Review of a nanobody against a PDZ domain from Acidipila

The nanobody covers a patch of neighbouring strands on a PDZ domain-containing protein from Acidipila sp. EB88. Its CDR3 loop runs alongside a strand near the C-terminal end of the target sequence, while CDR2 reaches across that strand to those beside it.

Target sequence: MAEFFGVHTRGGLLVTVVNAGSPAANAGLAAGDVIVRASNRPVNSRSALAHAIRIGKGDAIPLAVLRDHREFILTLLPEKRKKF

Starting nanobody: QVQLQESGGGLVQAGDSLRLSCAASGRTSSIGIMGWFRQAPGKEREFVAASYVNINYADSVKGRFTISRNNAKNTVYLQMNSLKPEDTAVYYCVAADPLAPVLVGDPRSYAYWGQGTQVTVSS

Co-folded model of the target and the binder:
């Protein structure tokens, strides 16, 4: 979750900063994007997104994102399968 | 990897209804978005509807067409009501590669296409 900075809006969670090398960056999330759903749930806050990720148990999380007034589907892969 | 097979097309009169089906086979456990594009003769492929995290429709079909999905059967349906001659086209079922970013209305985002089913609406 802490891989990007975002603010609540009435239309969703506006992404303001995406940390380089993060799962959000790897999914193709960009500043200016508005996340509106994660999996089958509406998202309008960082805590709602964190909850969706936690429920997903490390599995891929599809995001519905508004960019330039169009809908993109991006897939967030949480950092889960690190091995040594 | 994923094969898509449309069915249900045909010739109908304006005002009629028709229901299209698309069954996916192959590596179906990774299918996310499924949807429909259409192409009239001499025109570019046009987005119709898609179902995944959201349901999206082209403005020209809102209120007349309904997309629905049976995930257990890996099948998507397009119920087309109040058909118009302008709806005449080949209808293609589409799906995207797993994990690939998808611009929902852009045909270039979809890696998998069925062979198409003809819908013809006469006056």

Numbering is sequential along each chain, without an antibody numbering scheme. All structures and outcomes here come from computation, and none has been checked by experiment.

At the start, binder V102 and V104 form backbone-to-backbone hydrogen bonds with target I73 and E71, respectively, as strands do in a sheet. In CDR2, Y52 and V53 lie against target P62 and I73, and N54 and N56 hydrogen-bond to target E71. Every edit is made in the binder, and each mutant is built on and compared with the reference, the best design up to that point.

The mutant P98->G + V102->P, both in CDR3, is predicted to bind far worse. Binder P98 has no lasting target contact, whereas V102 pairs with the backbone of target I73. The mutant cannot be placed reliably on the target. Proline lacks the amide hydrogen used in strand pairing, and glycine may loosen the loop, but the two effects cannot be separated here.

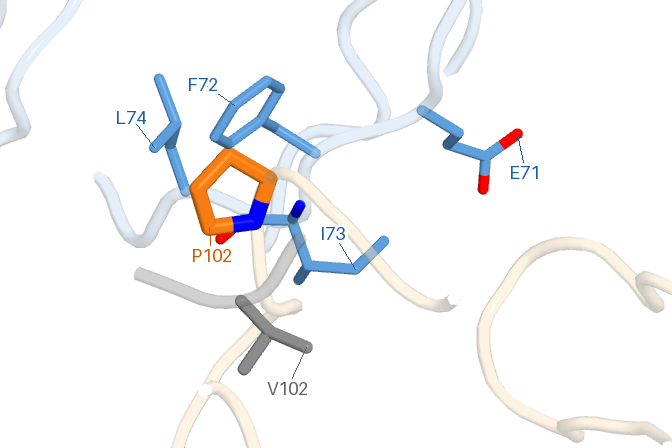
V102->P overlaid on the reference pose near target E71, F72, I73 and L74, with the old side chain gray, the new one orange and target residues blue. Here and below, any dashes link polar atoms that lie close in one sampled model; the discussion ignores those that don't recur across predictions.

N56->F, in CDR2, ranks far lower. The asparagine hydrogen-bonds to target E71, and with phenylalanine the complex has no dependable predicted arrangement. A bulky ring that cannot donate a hydrogen bond is probably a poor neighbour for this carboxylate.

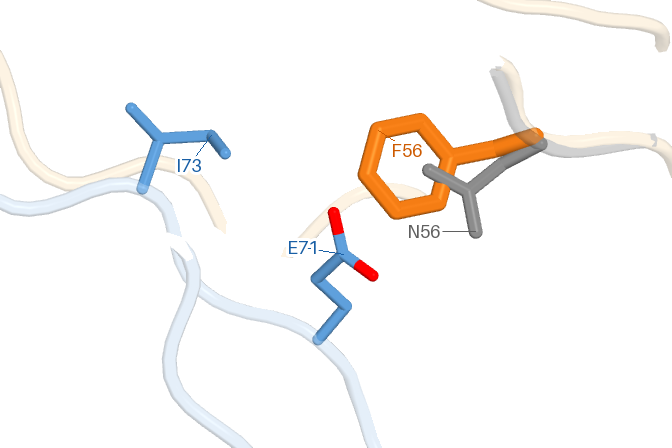
N56->F overlaid on the reference pose, with target E71 and I73.

In CDR3, L103->W is predicted to be beneficial. The leucine rests against target R70 and F72; tryptophan keeps both and also reaches R67. Its broad ring plausibly suits a surface made of arginine side chains and a phenyl ring. Elsewhere in the loop, the backbone of binder P98 gains a hydrogen bond to target T75, and binder P101 meets target F72. This mutant becomes the reference.

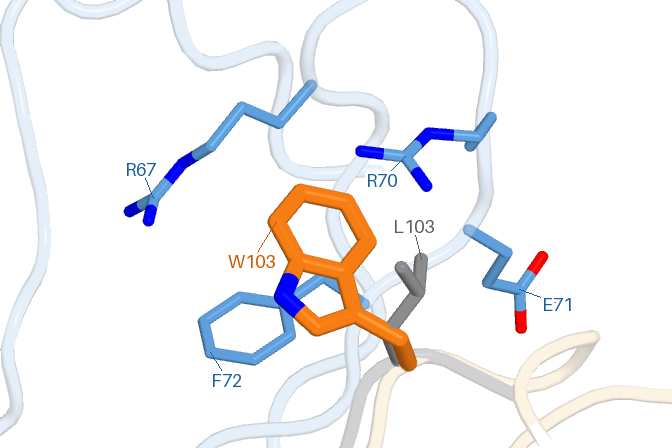
L103->W beside target R67, R70, E71 and F72.

N54->S + G105->R, spanning CDR2 and CDR3, ranks higher. Serine preserves the asparagine's hydrogen bond to target E71 while giving up its packing against R37 and E71. Neither glycine nor arginine at binder position 105 holds a consistent target contact. The contacts do not explain the gain, and neither edit can be credited alone. Both are carried forward.

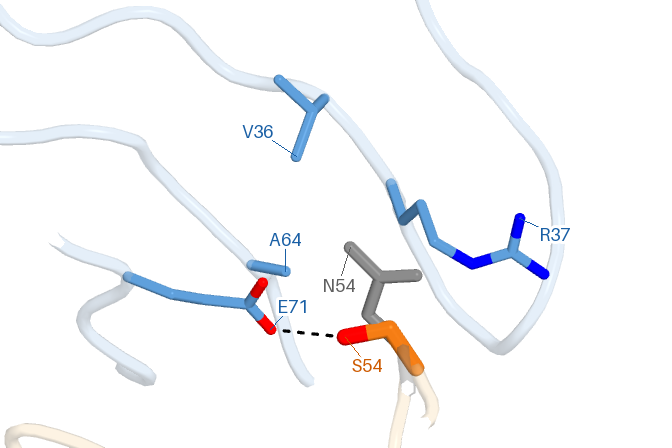
N54->S with target V36, R37, A64 and E71.

With V102->L in CDR3, the design is predicted to bind worse. The backbone pairing with target I73 survives, and leucine adds side-chain packing against I73 that valine does not show in the current reference. Extra contact is therefore no guarantee of a better rank. Valine's beta-branched side chain may better support the extended shape of this stretch.

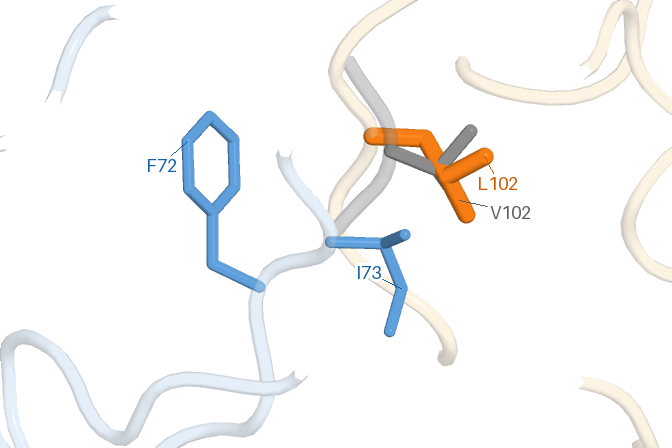
V102->L next to target F72 and I73.

L99->A, earlier in CDR3, ranks lower. Leucine lies against target T75, while alanine only grazes it. The likely cost is the nonpolar surface that a lone methyl group can no longer cover.

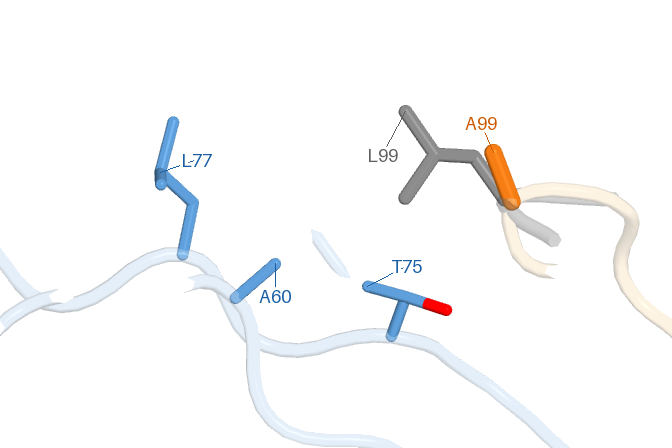
L99->A near target A60, T75 and L77.

Restoring the original CDR3 residue with W103->L is predicted to be deleterious. Leucine still touches target R70 and F72 but falls short of R67. Binder P101 also loses target F72, and binder V53 loses its packing against target R37. This agrees with the forward edit and suggests that tryptophan helps seat the surrounding interface. The reference keeps W103.

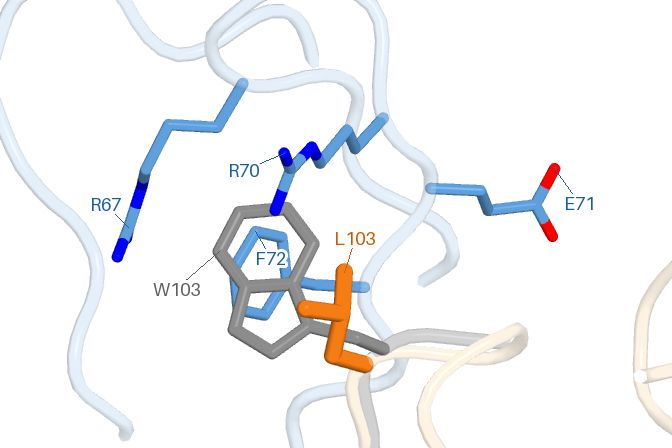
W103->L beside target R67, R70, E71 and F72.

V104->I, in CDR3, ranks far worse. Both residues pair with the backbone of target E71 and sit against E71 and I73, so the contacts do not account for the drop. One possibility is that the space between these target side chains has little room for even one more carbon.

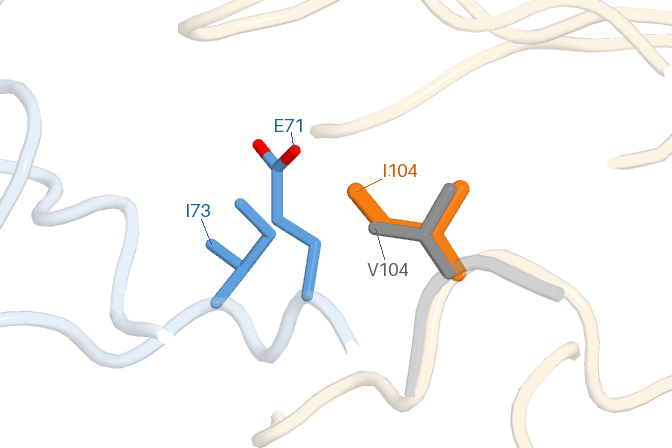
V104->I with target E71 and I73.

The CDR3 mutant L99->N is predicted to bind much worse. Where leucine makes solid contact with target T75, asparagine hardly reaches it. Alanine loses the same contact with a smaller penalty, so there may be an added cost in placing a polar amide here with no hydrogen bond to the target.

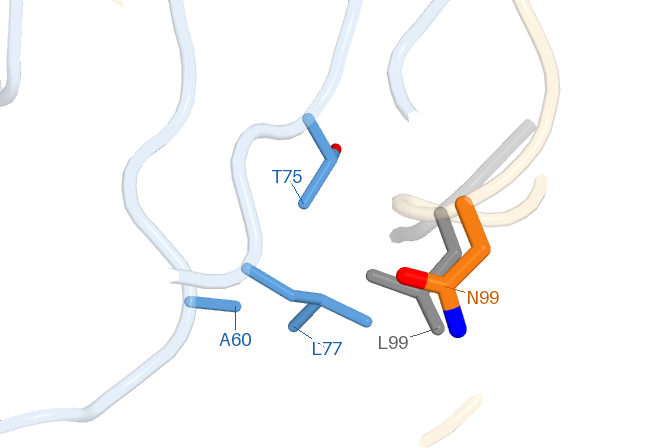
L99->N near target A60, T75 and L77.

For P101->R, also in CDR3, the prediction is better binding. Proline touches target F72. Arginine retains that contact and extends to hydrogen-bond with the backbone of target N26 and A27, at the end of a helix. Carbonyl groups exposed at a helix end are good partners for a positively charged donor, which plausibly explains the gain. R101 joins the reference.

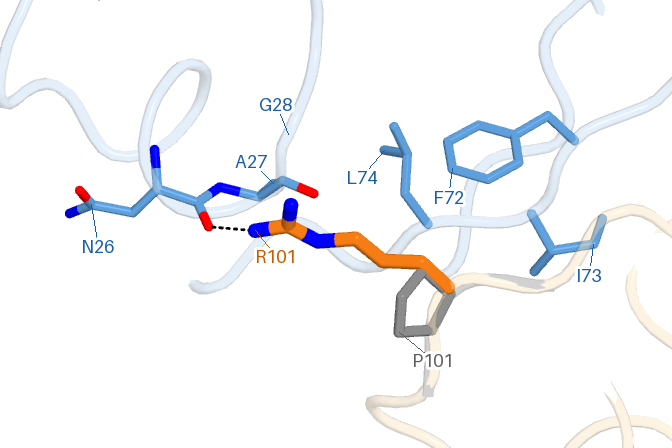
P101->R with target N26, A27, G28, F72, I73 and L74.

W103->L, now made with R101 present, ranks worse. The contact with target R67 disappears again while R70 and F72 remain, and binder R101 shifts its packing from target F72 to L74. In both backgrounds, removing tryptophan takes position 101 off F72, which suggests that the large ring helps position its neighbour.

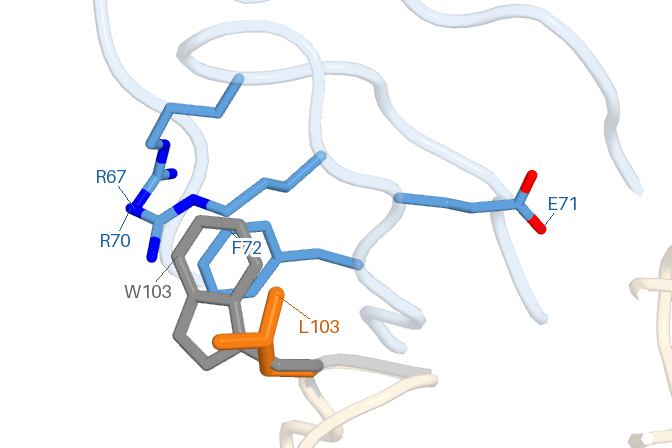
W103->L in the R101 background, with target R67, R70, E71 and F72.

S54->K + V102->R, in CDR2 and CDR3, is predicted to be strongly deleterious. In the reference, serine hydrogen-bonds to target E71 and valine pairs with the backbone of target I73. The mutant yields no trustworthy placement from which to read new contacts. Both edits put long, charged side chains where compact ones sit, and this mutant alone cannot show which matters more.

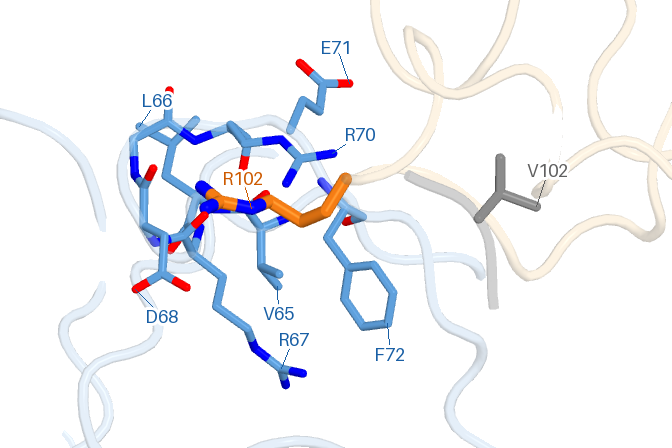
V102->R overlaid on the reference pose, with the target stretch from V65 to F72.

In CDR2, V53->E ranks much lower. Valine hydrogen-bonds through its backbone to target R37 and nestles against R37, A38, P62 and A64. Glutamate keeps the backbone bond and the P62 and A64 contacts, but trades packing on R37 and A38 for S39 and I73, and hydrogen-bonds to the backbone of S39 and N40. Those new bonds probably fail to repay the cost of bringing a charge onto a largely nonpolar patch.

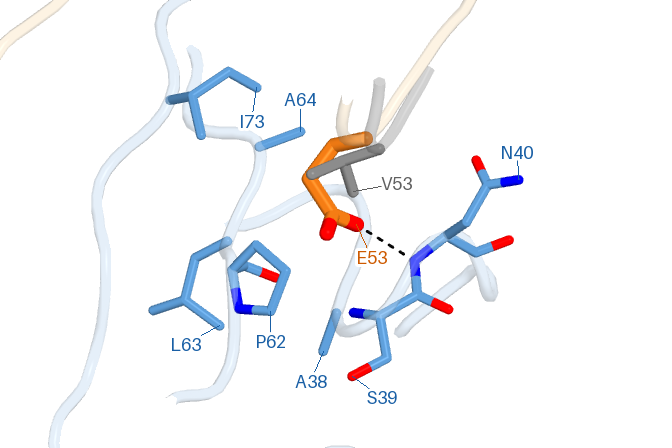
V53->E among target A38, S39, N40, P62, L63, A64 and I73.

V104->Y, in CDR3, is predicted to bind far worse. Valine supplies backbone pairing with target E71 and side-chain contact with E71 and I73, whereas the tyrosine mutant has no reliable modelled position on the target. Together with the isoleucine result, this points to a tight size limit at position 104.

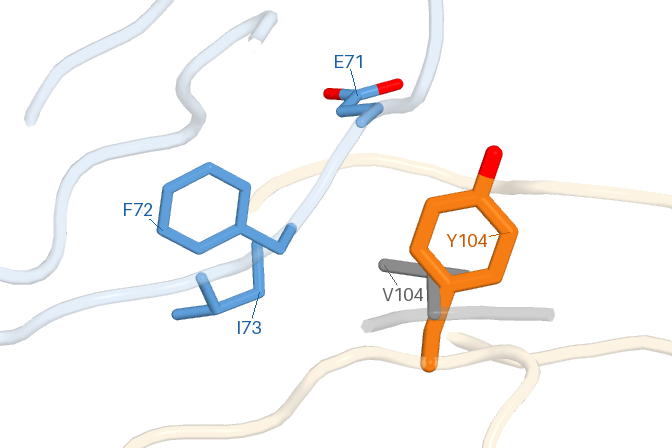
V104->Y overlaid on the reference pose, with target E71, F72 and I73.

The CDR3 edit L99->F is predicted to be neutral. Phenylalanine keeps leucine's contact with target T75 and spreads to A60 and L77, without a clear benefit. Read with alanine and asparagine, it suggests that this position needs a sizeable nonpolar side chain and that leucine is already large enough. L99 stays.

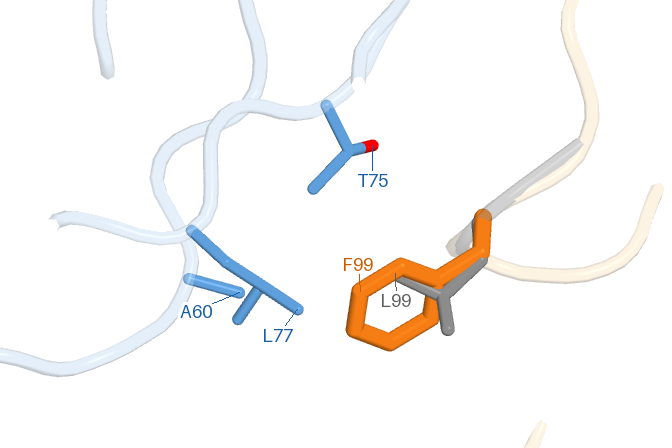
L99->F against target A60, T75 and L77.

On its own, the CDR2 edit S54->K ranks far lower. Serine's hydrogen bond to target E71 gives way to a salt bridge with the same residue, and lysine also lies against target R37. The salt bridge looks attractive, but holding a long, flexible cation beside an arginine may cost more than it returns. This edit is enough to cause a large drop without V102->R, whose own effect remains unknown.

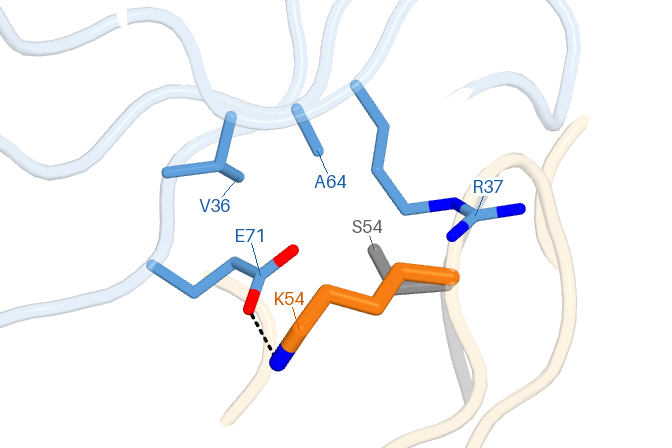
S54->K with target V36, R37, A64 and E71.

Combining CDR2 and CDR3 edits as S54->K + D106->L is predicted to be strongly deleterious. In the reference, S54 hydrogen-bonds to target E71 and D106 only brushes target R70. No convincing arrangement emerges for the mutant. Since lysine alone already ranks far lower, little can be concluded about leucine at 106, except that it offers no rescue.

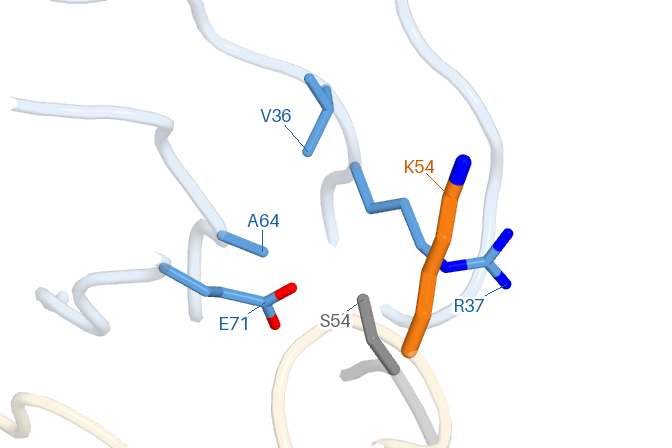
S54->K from the mutant with D106->L, overlaid on the reference pose near target V36, R37, A64 and E71.

The best design overall carries N54->S + P101->R + L103->W + G105->R. It is predicted to bind far better than the starting nanobody, and its interface is modelled with confidence.

Final nanobody: QVQLQESGGGLVQAGDSLRLSCAASGRTSSIGIMGWFRQAPGKEREFVAASYVSINYADSVKGRFTISRNNAKNTVYLQMNSLKPEDTAVYYCVAADPLARVWVRDPRSYAYWGQGTQVTVSS

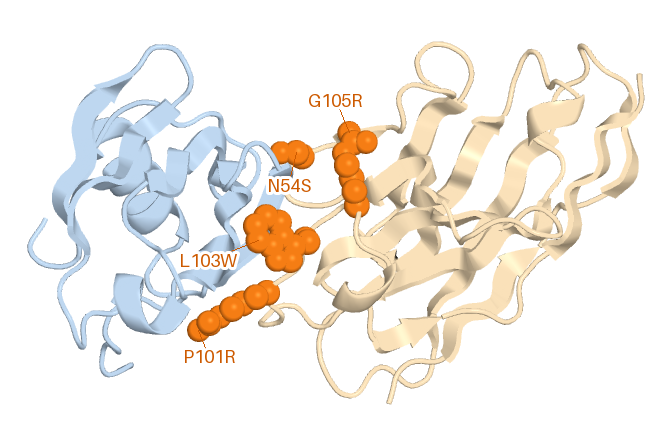
The final complex, with the target pale blue, the binder pale orange and the side chains that differ from the start as orange spheres.

The predictions favor a binder that pairs its CDR3 backbone with target E71 and I73, using valine at binder positions 102 and 104. Leucine at 102 ranks lower, and isoleucine or tyrosine at 104 ranks far lower. Between the valines, they favor tryptophan at 103, covering target R67, R70 and F72. At 101 they favor arginine, a long donor that reaches the backbone of target N26 and A27. Position 99 does best with a substantial hydrophobic side chain against target T75, either leucine or phenylalanine.

In CDR2, the favored arrangement has valine at 53 on the patch around target P62 and A64, with small, neutral hydrogen-bond donors at 54 and 56 facing target E71. Y52 covers target P62 and I73 but is untested, and the support for S54 and R105 applies only to the pair.

The predictions argue against an acid at 53, lysine at 54, phenylalanine at 56, a small or polar residue at 99 and extra bulk at 104. Proline at 102 is also suspect on chemical grounds, although it appears only alongside another edit. Added contacts, even a salt bridge, do not by themselves improve predicted binding; the clearest gains come from side chains that reach new target surface while the strand pairing stays intact.